The target is a Cyanovirin-N domain-containing protein from Pezizomycotina.

Target sequence: MSFNTNSSNIRVDDGHILRATLRNGNGDEVESELDLNSCLGNNNGRFEWGGRDFSGSAENITFTVEGDAQVPILRARLQGSNDSSDSDVNLAERIGNNNGSLSFA

Starting minibinder sequence: LRRALARTQRRIRRFERILEYFMKKRRREGPGSPEGRAAQRQYERWYPLYQAALAEERRLREAIAAQ

A model of the two together, with the target as the first chain:
């Protein structure tokens, strides 16, 4: 289950640390963080799930939570082999809430 | 030519930052660790692109000087 459906205070700190207040299986609100550099990389200017260290080759990293559904969009200019590209990714694609913990699946 | 040179110079500076990131990560994680070795492999992936950008800068400077 995507993390954004039962969460609040969704933000990305320092360009790569996803933080949110999540609800666990007991209904308690707990703070959780996940370093996106552990699960997100840069494949020739495009975000790559299962990669690592995207922020090491990124500039202008921004993050927005959009709409009532809280769609968590990460944006950056990612360096490729020759050119850099303005790219985005929806973090809800692969990040979930595992009993109050942000998890890459 | 002058706009192409400026673009190449910006790319060179970006590659320098990328190389520095992985060099620092390797040192921080330990050169013999799995994380350090992965950082070294990334450094080795980016380094030839940096060298190519330096060579392109040289070619552009020579072309501008020949005008």
């Amino acid at each position: 289950m995507s993390f954004n459906t039962n969460s609040s205070n969704i933000r990305v700190d320092d360009g790569h640390i996803l933080r949110a207040t999540l609800r666990n299986g007991n209904g308690d609100e707990v703070e959780s963080e996940l370093d996106l550099n552990s699960c997100l990389g840069n494949n020739n200017g495009r975000f790559e799930w299962g990669g690592r260290d995207f922020s090491g080759s990124a500039e202008n990293i921004t993050f927005t939570v959009e709409g009532d559904a809280q769609v968590p969009i990460l944006r950056a200019r990612l360096q490729g082999s020759n050119d850099s590209s303005d790219s985005d990714v929806n973090l809800a694609e692969r990040i979930g809430n595992n009993n109050g913990s942000l998890s890459f699946a | 030519l002058r706009r192409a040179l400026a673009r190449t110079q910006r790319r060179i500076r970006r590659f320098e930052r990328i190389l520095e990131y992985f060099m620092k990560k390797r040192r921080r994680e330990g050169p013999g660790s799995p994380e350090g070795r992965a950082a070294q492999r990334q450094y080795e992936r980016w380094y030839p692109l940096y060298q190519a950008a330096l060579a392109e800068e040289r070619r552009l400077r020579e072309a501008i000087a020949a005008q």

All structures here are computed, and every change in binding reflects how a structure prediction model rates the interface, with nothing measured.

The first mutant, E62R, has weaker predicted binding than the starting design. E62 lies on the binder's second helix and makes no lasting contact with the target, yet with arginine in its place the model cannot settle on a bound arrangement. The contacts do not explain this, although reversing a charge could disturb the binder's own helices or its overall electrostatics. The starting design remains the reference, the best design so far against which each mutant is compared.

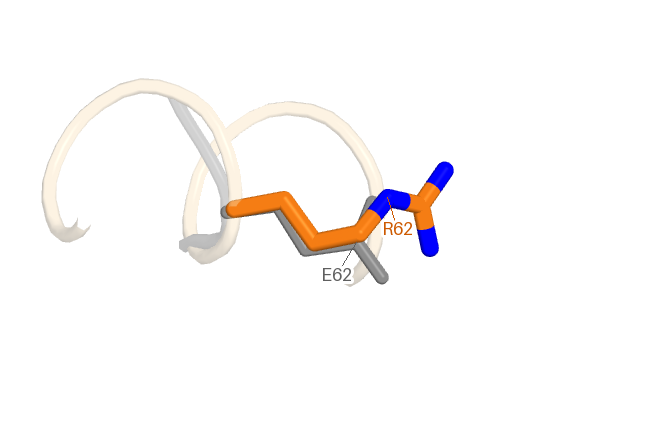
E62R on the binder, with no target residue near enough to draw; close-ups show the old side chain in gray, the new one in orange and target residues in blue. The close-ups each come from a single predicted structure, whose polar contacts are dashed; the text counts only contacts that most of the models share.

A38D+L49F brings a large predicted gain. Both positions are on the second helix. L49 rests against S81 in a target loop, and F49 keeps that contact with a broader, flatter side chain. A38 has no regular partner on the target, whereas D38 comes close to the target's D53, a pairing of like charges that would ordinarily be unfavorable.

The interface also fills out elsewhere. The binder's R11 gains a hydrogen bond to the target's N82, the binder's Q42 gains one to D53, and the binder's W46 now reaches the target's G80. The ring may help seat the binder along this loop, but the two mutations arrive together and neither can be given the credit. Both are carried forward in the new reference.

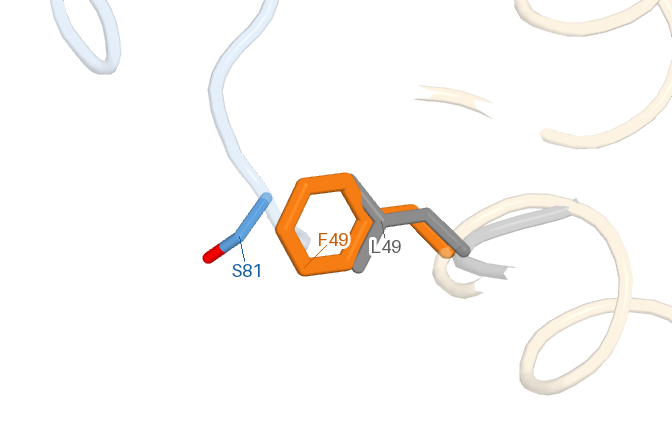
L49F on the binder, beside the target's S81.

With F49I, predicted binding is much weaker. Isoleucine still touches the target's S81, but the hydrogen bond from the binder's R11 to the target's N82 disappears. Being hydrophobic is evidently not enough here. A shorter side chain that branches close to the backbone probably supports the S81 loop less well than a flat ring does, with consequences for the neighboring N82. F49 is retained.

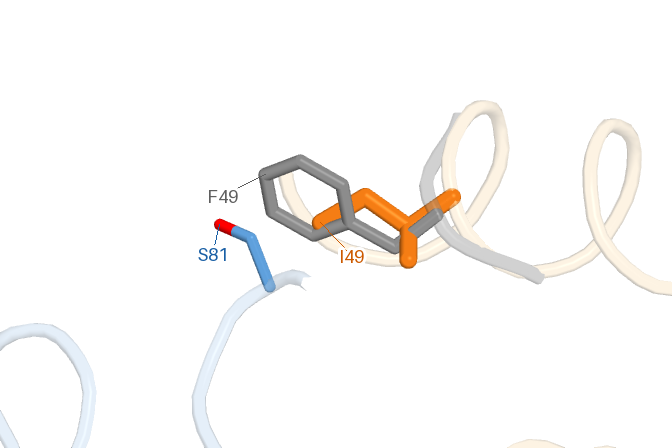
F49I on the binder, with the target's S81.

K25E also gives a large predicted loss. K25, on the binder's first helix, lies against the target's D53 and forms a salt bridge with it. Glutamate would replace that attraction with repulsion between two carboxylates, and the mutant has no reliable docking position. The likely lesson is that this acidic loop residue needs a complementary charge opposite it. The reference keeps its lysine.

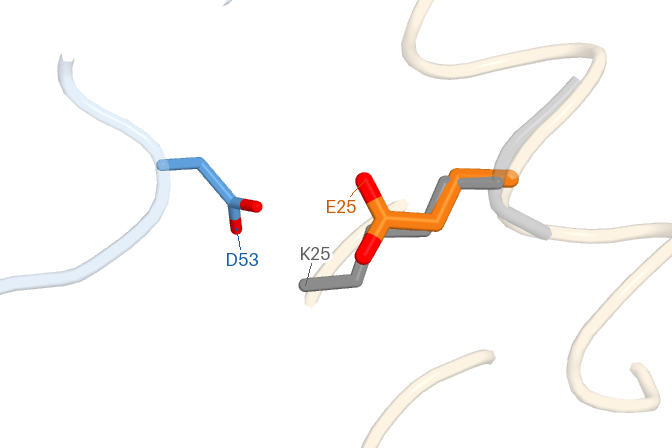
K25E near the target's D53, with the mutant laid onto the reference pose.

F49Y leaves predicted binding essentially unchanged. Tyrosine meets the target's S81 as phenylalanine does, although the binder's W46 loses its contact with the target's G80. Set beside the isoleucine mutant, this suggests that the aromatic ring is the useful feature and that an added hydroxyl is tolerated without benefit. The reference stays as it is.

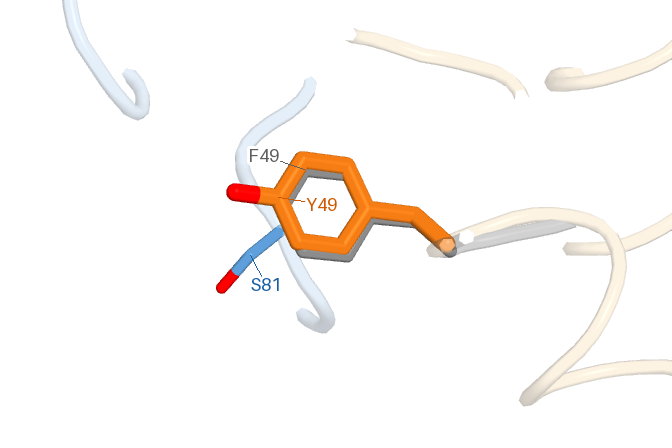
F49Y on the binder, next to the target's S81.

Predicted binding is stronger with R14S. On the first helix, R14 lies along the target's E59 and hydrogen-bonds to Q79, a target strand residue that the binder's F15, I18 and W46 also touch. Serine gives up the E59 contact and keeps the hydrogen bond. A short polar group may satisfy Q79 without the cost of fitting a long, flexible side chain into the interface. S14 joins D38 and F49 in the reference.

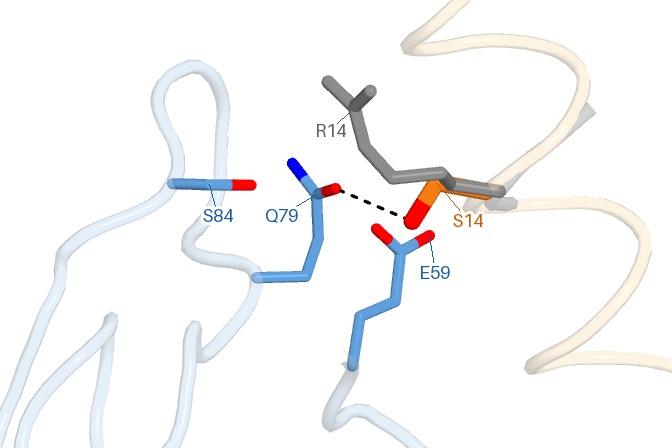
R14S on the binder, with the target's E59, Q79 and S84.

I18H+W46N produces a large predicted loss. I18 on the first helix and W46 on the second both cover the target's S57 and Q79, and W46 extends to G80. With histidine and asparagine in their places, the model finds no dependable placement for the binder. Even polar target residues offer carbon surfaces to pack against, and the two mutations probably strip away much of the nonpolar cover for this patch. Their separate effects cannot be told apart, and neither is kept.

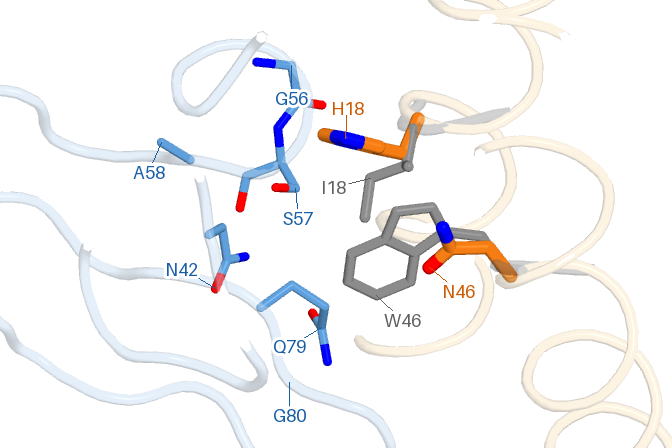
I18H+W46N laid onto the reference pose, with the target's N42, G56, S57, A58, Q79 and G80.

F15L makes predicted binding much weaker. The ring of F15, on the first helix, leans against the target's Q79, whereas leucine makes no consistent contact. The binder's R11 trades its hydrogen bond with the target's N82 for one to the backbone of S81, and the binder's W46 loses touch with the target's G80. These shifts suggest that leucine alters how the binder sits along the loop, so the loss need not come from the missing ring itself. F15 stays.

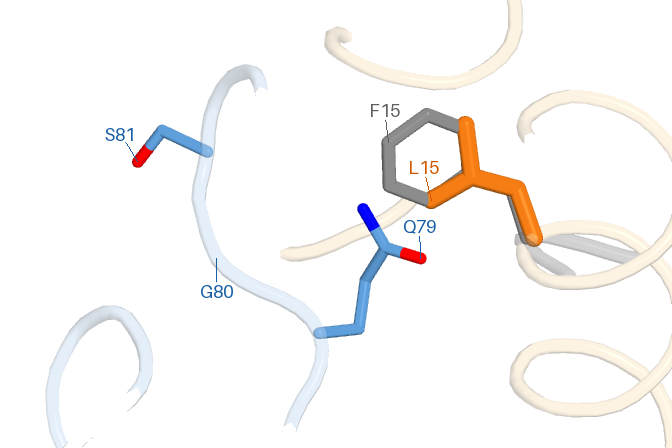
F15L on the binder, facing the target's Q79, G80 and S81.

For I18N, the outcome is a large predicted loss. Isoleucine sits against the target's S57 and Q79, and replacing it alone is enough to leave the binding mode uncertain. Asparagine is of similar size, but its amide needs hydrogen-bond partners if it is to be buried. The result is consistent with a site that depends on a close nonpolar fit, and I18 is retained.

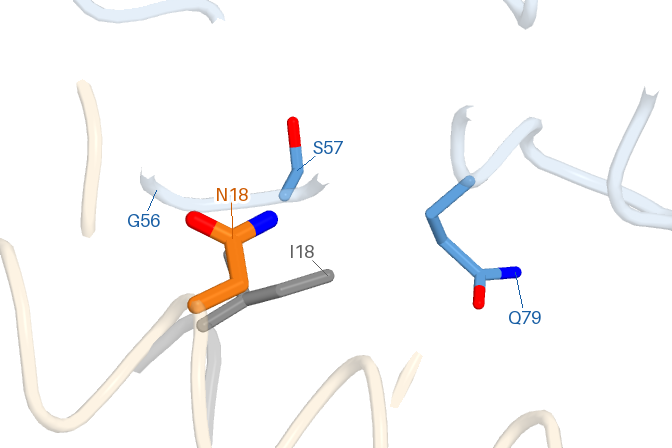
I18N on the binder, with the target's G56, S57 and Q79.

Predicted binding is much weaker for W46F. Phenylalanine still covers the target's S57 and Q79 but does not reach G80. Two hydrogen bonds go as well, from the binder's R11 to the target's N82 and from the binder's Q42 to the target's D53. A new one from the binder's R45 to the backbone of the target's N42 does not compensate. The full breadth of tryptophan's fused rings appears to matter, perhaps by holding the helices where their polar groups can reach their partners. The reference keeps W46.

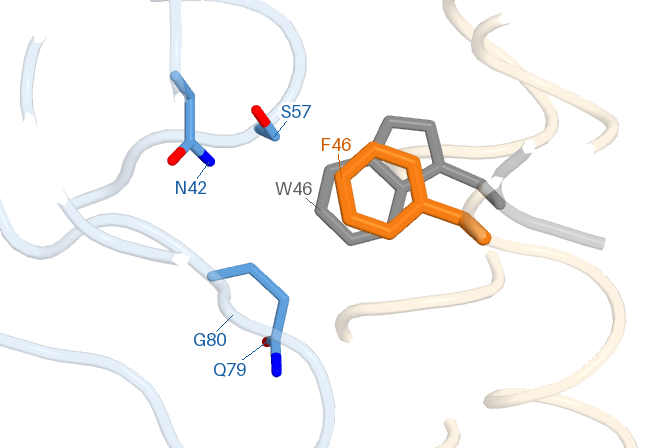
W46F on the binder, with the target's N42, S57, Q79 and G80.

S14L results in a large predicted loss. Leucine lies against the target's E59, as the original arginine did, but cannot hydrogen-bond to Q79. The binder's R10 picks up a salt bridge with E59, while the bonds from its R11 and Q42 to the target's N82 and D53 are lost. Arginine and serine both supply a polar partner for Q79, which seems to count for more at this position than contact with E59. Serine remains in the reference.

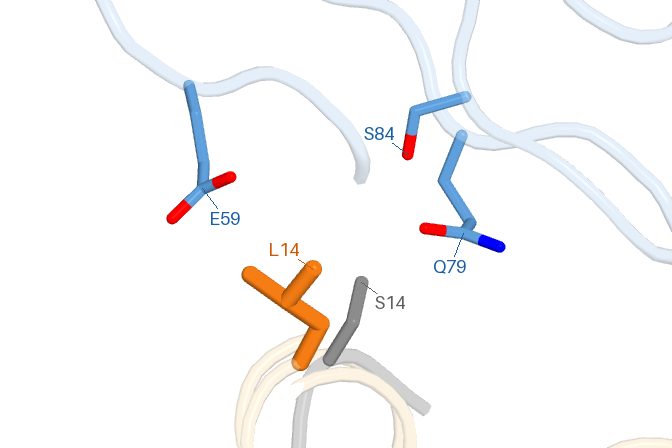
S14L on the binder, near the target's E59, Q79 and S84.

With W46S, predicted binding is again much weaker. The contacts of tryptophan with the target's S57, Q79 and G80 vanish, and the binder adopts a different pose in which S46 only grazes the target's N90. Whereas phenylalanine preserves part of the original packing, serine preserves none, supporting the view that W46 anchors the binder at this site. The mutation is discarded.

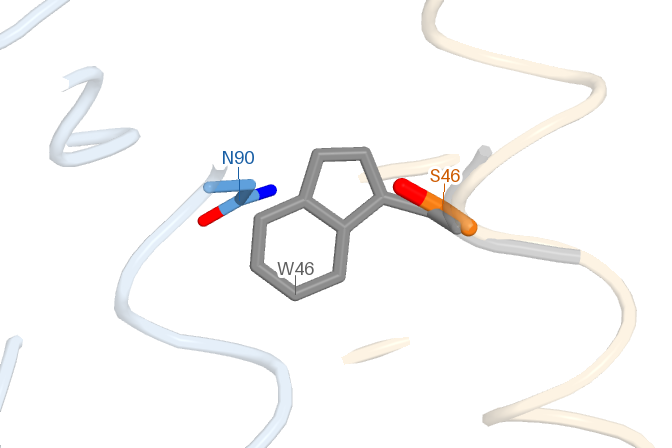
W46S with the target's N90, showing the reference binder laid onto the new pose.

R11L+F49Q leads to a large predicted loss. In the reference, R11 on the first helix lies against the target's N82 and hydrogen-bonds to it, while F49 covers the adjacent S81. Leucine cannot make that bond and glutamine lacks the ring, and the model no longer places the binder with any certainty. Weakening both holds on the same loop is a plausible cause, though either mutation could dominate. Neither is carried forward.

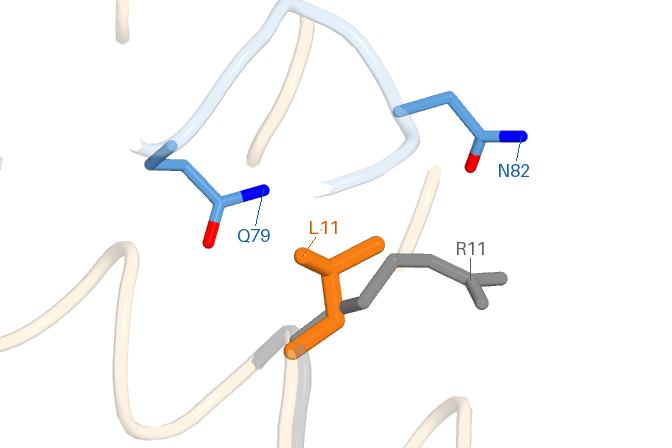
R11L near the target's Q79 and N82, with the mutant laid onto the reference pose.

F15N makes little difference to predicted binding. Asparagine only brushes the target's Q79, where phenylalanine makes a fuller contact, so the ring is apparently dispensable. The contacts do not explain why asparagine is tolerated when leucine is so costly, and no simple rule of size or hydrophobicity fits all three residues. With no gain to adopt, the reference keeps F15.

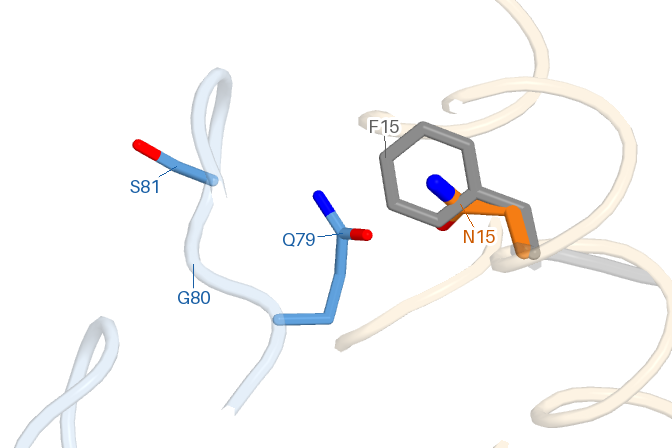
F15N on the binder, with the target's Q79, G80 and S81.

I18V+K25Q has much weaker predicted binding. Valine shortens the side chain that meets the target's S57 and Q79. Glutamine removes the charge that pairs with the target's D53, although it would also relieve the proximity of K25 to the target's positively charged R52. No well-defined complex emerges. Two seemingly mild substitutions thus prove costly together, with the share of each unknown, and the reference is unchanged.

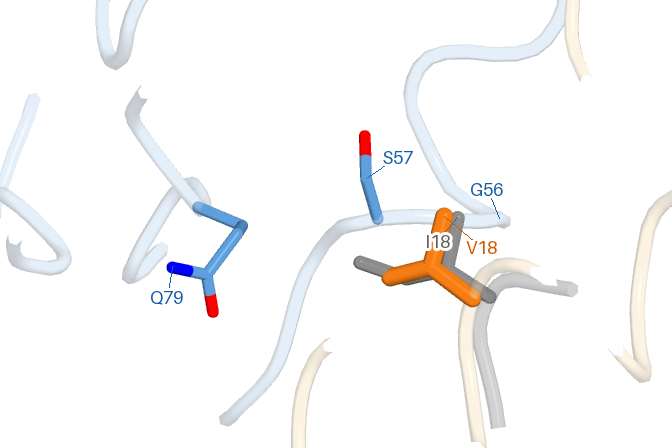
I18V on the binder, with the target's G56, S57 and Q79.

S14N yields a predicted gain. Like serine, asparagine hydrogen-bonds to the target's Q79, so the contacts alone do not account for the improvement. Its amide reaches a little farther and can both donate and accept hydrogen bonds, which may give a better match to glutamine while staying much more compact than arginine. N14 enters the reference alongside D38 and F49.

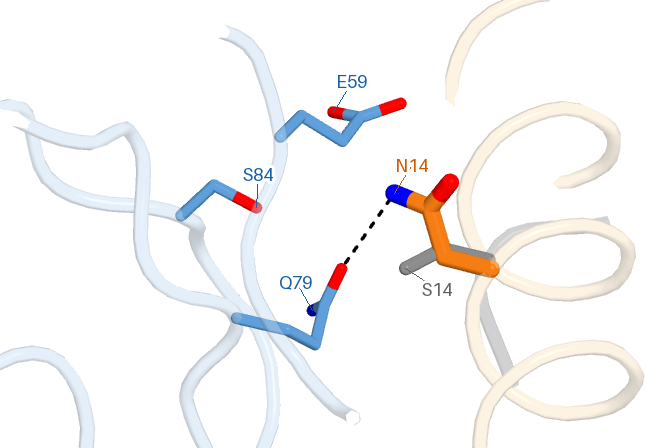
S14N on the binder, with the target's E59, Q79 and S84.

Y21H causes a large predicted loss. Y21, on the first helix, lies across the target's D53 and G56 and hydrogen-bonds to D53. Histidine keeps only the G56 contact. The binder's Q42 also loses its bond to D53, and a new contact between the binder's R17 and the target's E59 does not make up for it. Histidine is probably too short to replace a tyrosine that both covers the glycine and reaches the carboxylate. Y21 is retained.

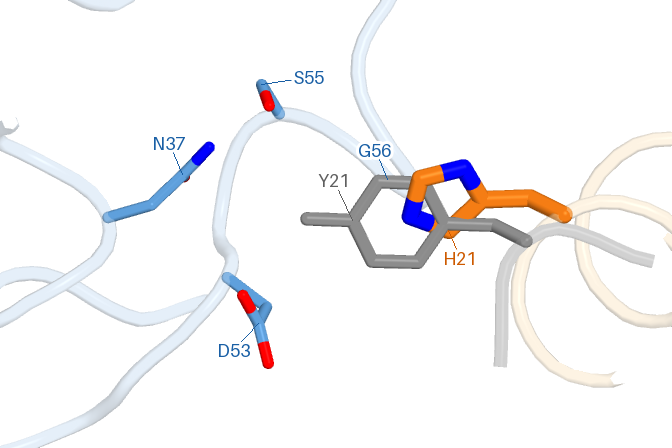
Y21H on the binder, with the target's N37, D53, S55 and G56.

The best design overall is R14N+A38D+L49F, with a confidently modelled interface and much stronger predicted binding than the starting design.

Final minibinder sequence: LRRALARTQRRIRNFERILEYFMKKRRREGPGSPEGRDAQRQYERWYPFYQAALAEERRLREAIAAQ

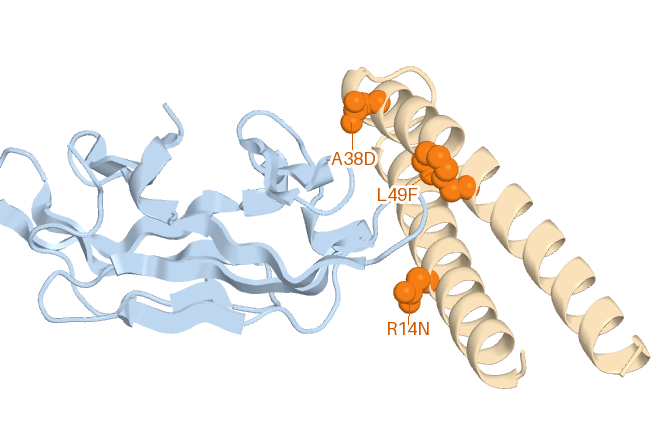
The whole final complex, with the target in pale blue, the binder in pale orange and the side chains that differ from the start as orange spheres.

The predictions favor a binder that covers the target's S57, Q79 and G80 with closely fitting nonpolar side chains, isoleucine at binder position 18 and tryptophan at 46. Along the adjoining target loop, they favor an aromatic ring at 49 against S81, with phenylalanine and tyrosine about equal, and R11 hydrogen-bonding to N82, though R11 is never changed alone. Position 14 does best with a compact polar partner for the target's Q79, asparagine ahead of serine and serine ahead of arginine.

The target's D53 is the other focus, receiving a salt bridge from the binder's K25, hydrogen bonds from Y21 and Q42, and packing from F22. The binder's D38 remains near D53 but forms a salt bridge with the target's R52 in the final model, and its own contribution is untested.

The predictions argue against smaller side chains at binder position 46, asparagine at 18, histidine at 21, an acid at 25, isoleucine at 49, and leucine at 14 or 15, even though 15 accepts asparagine. They also disfavor arginine at 62, a reminder that a position need not touch the target to matter.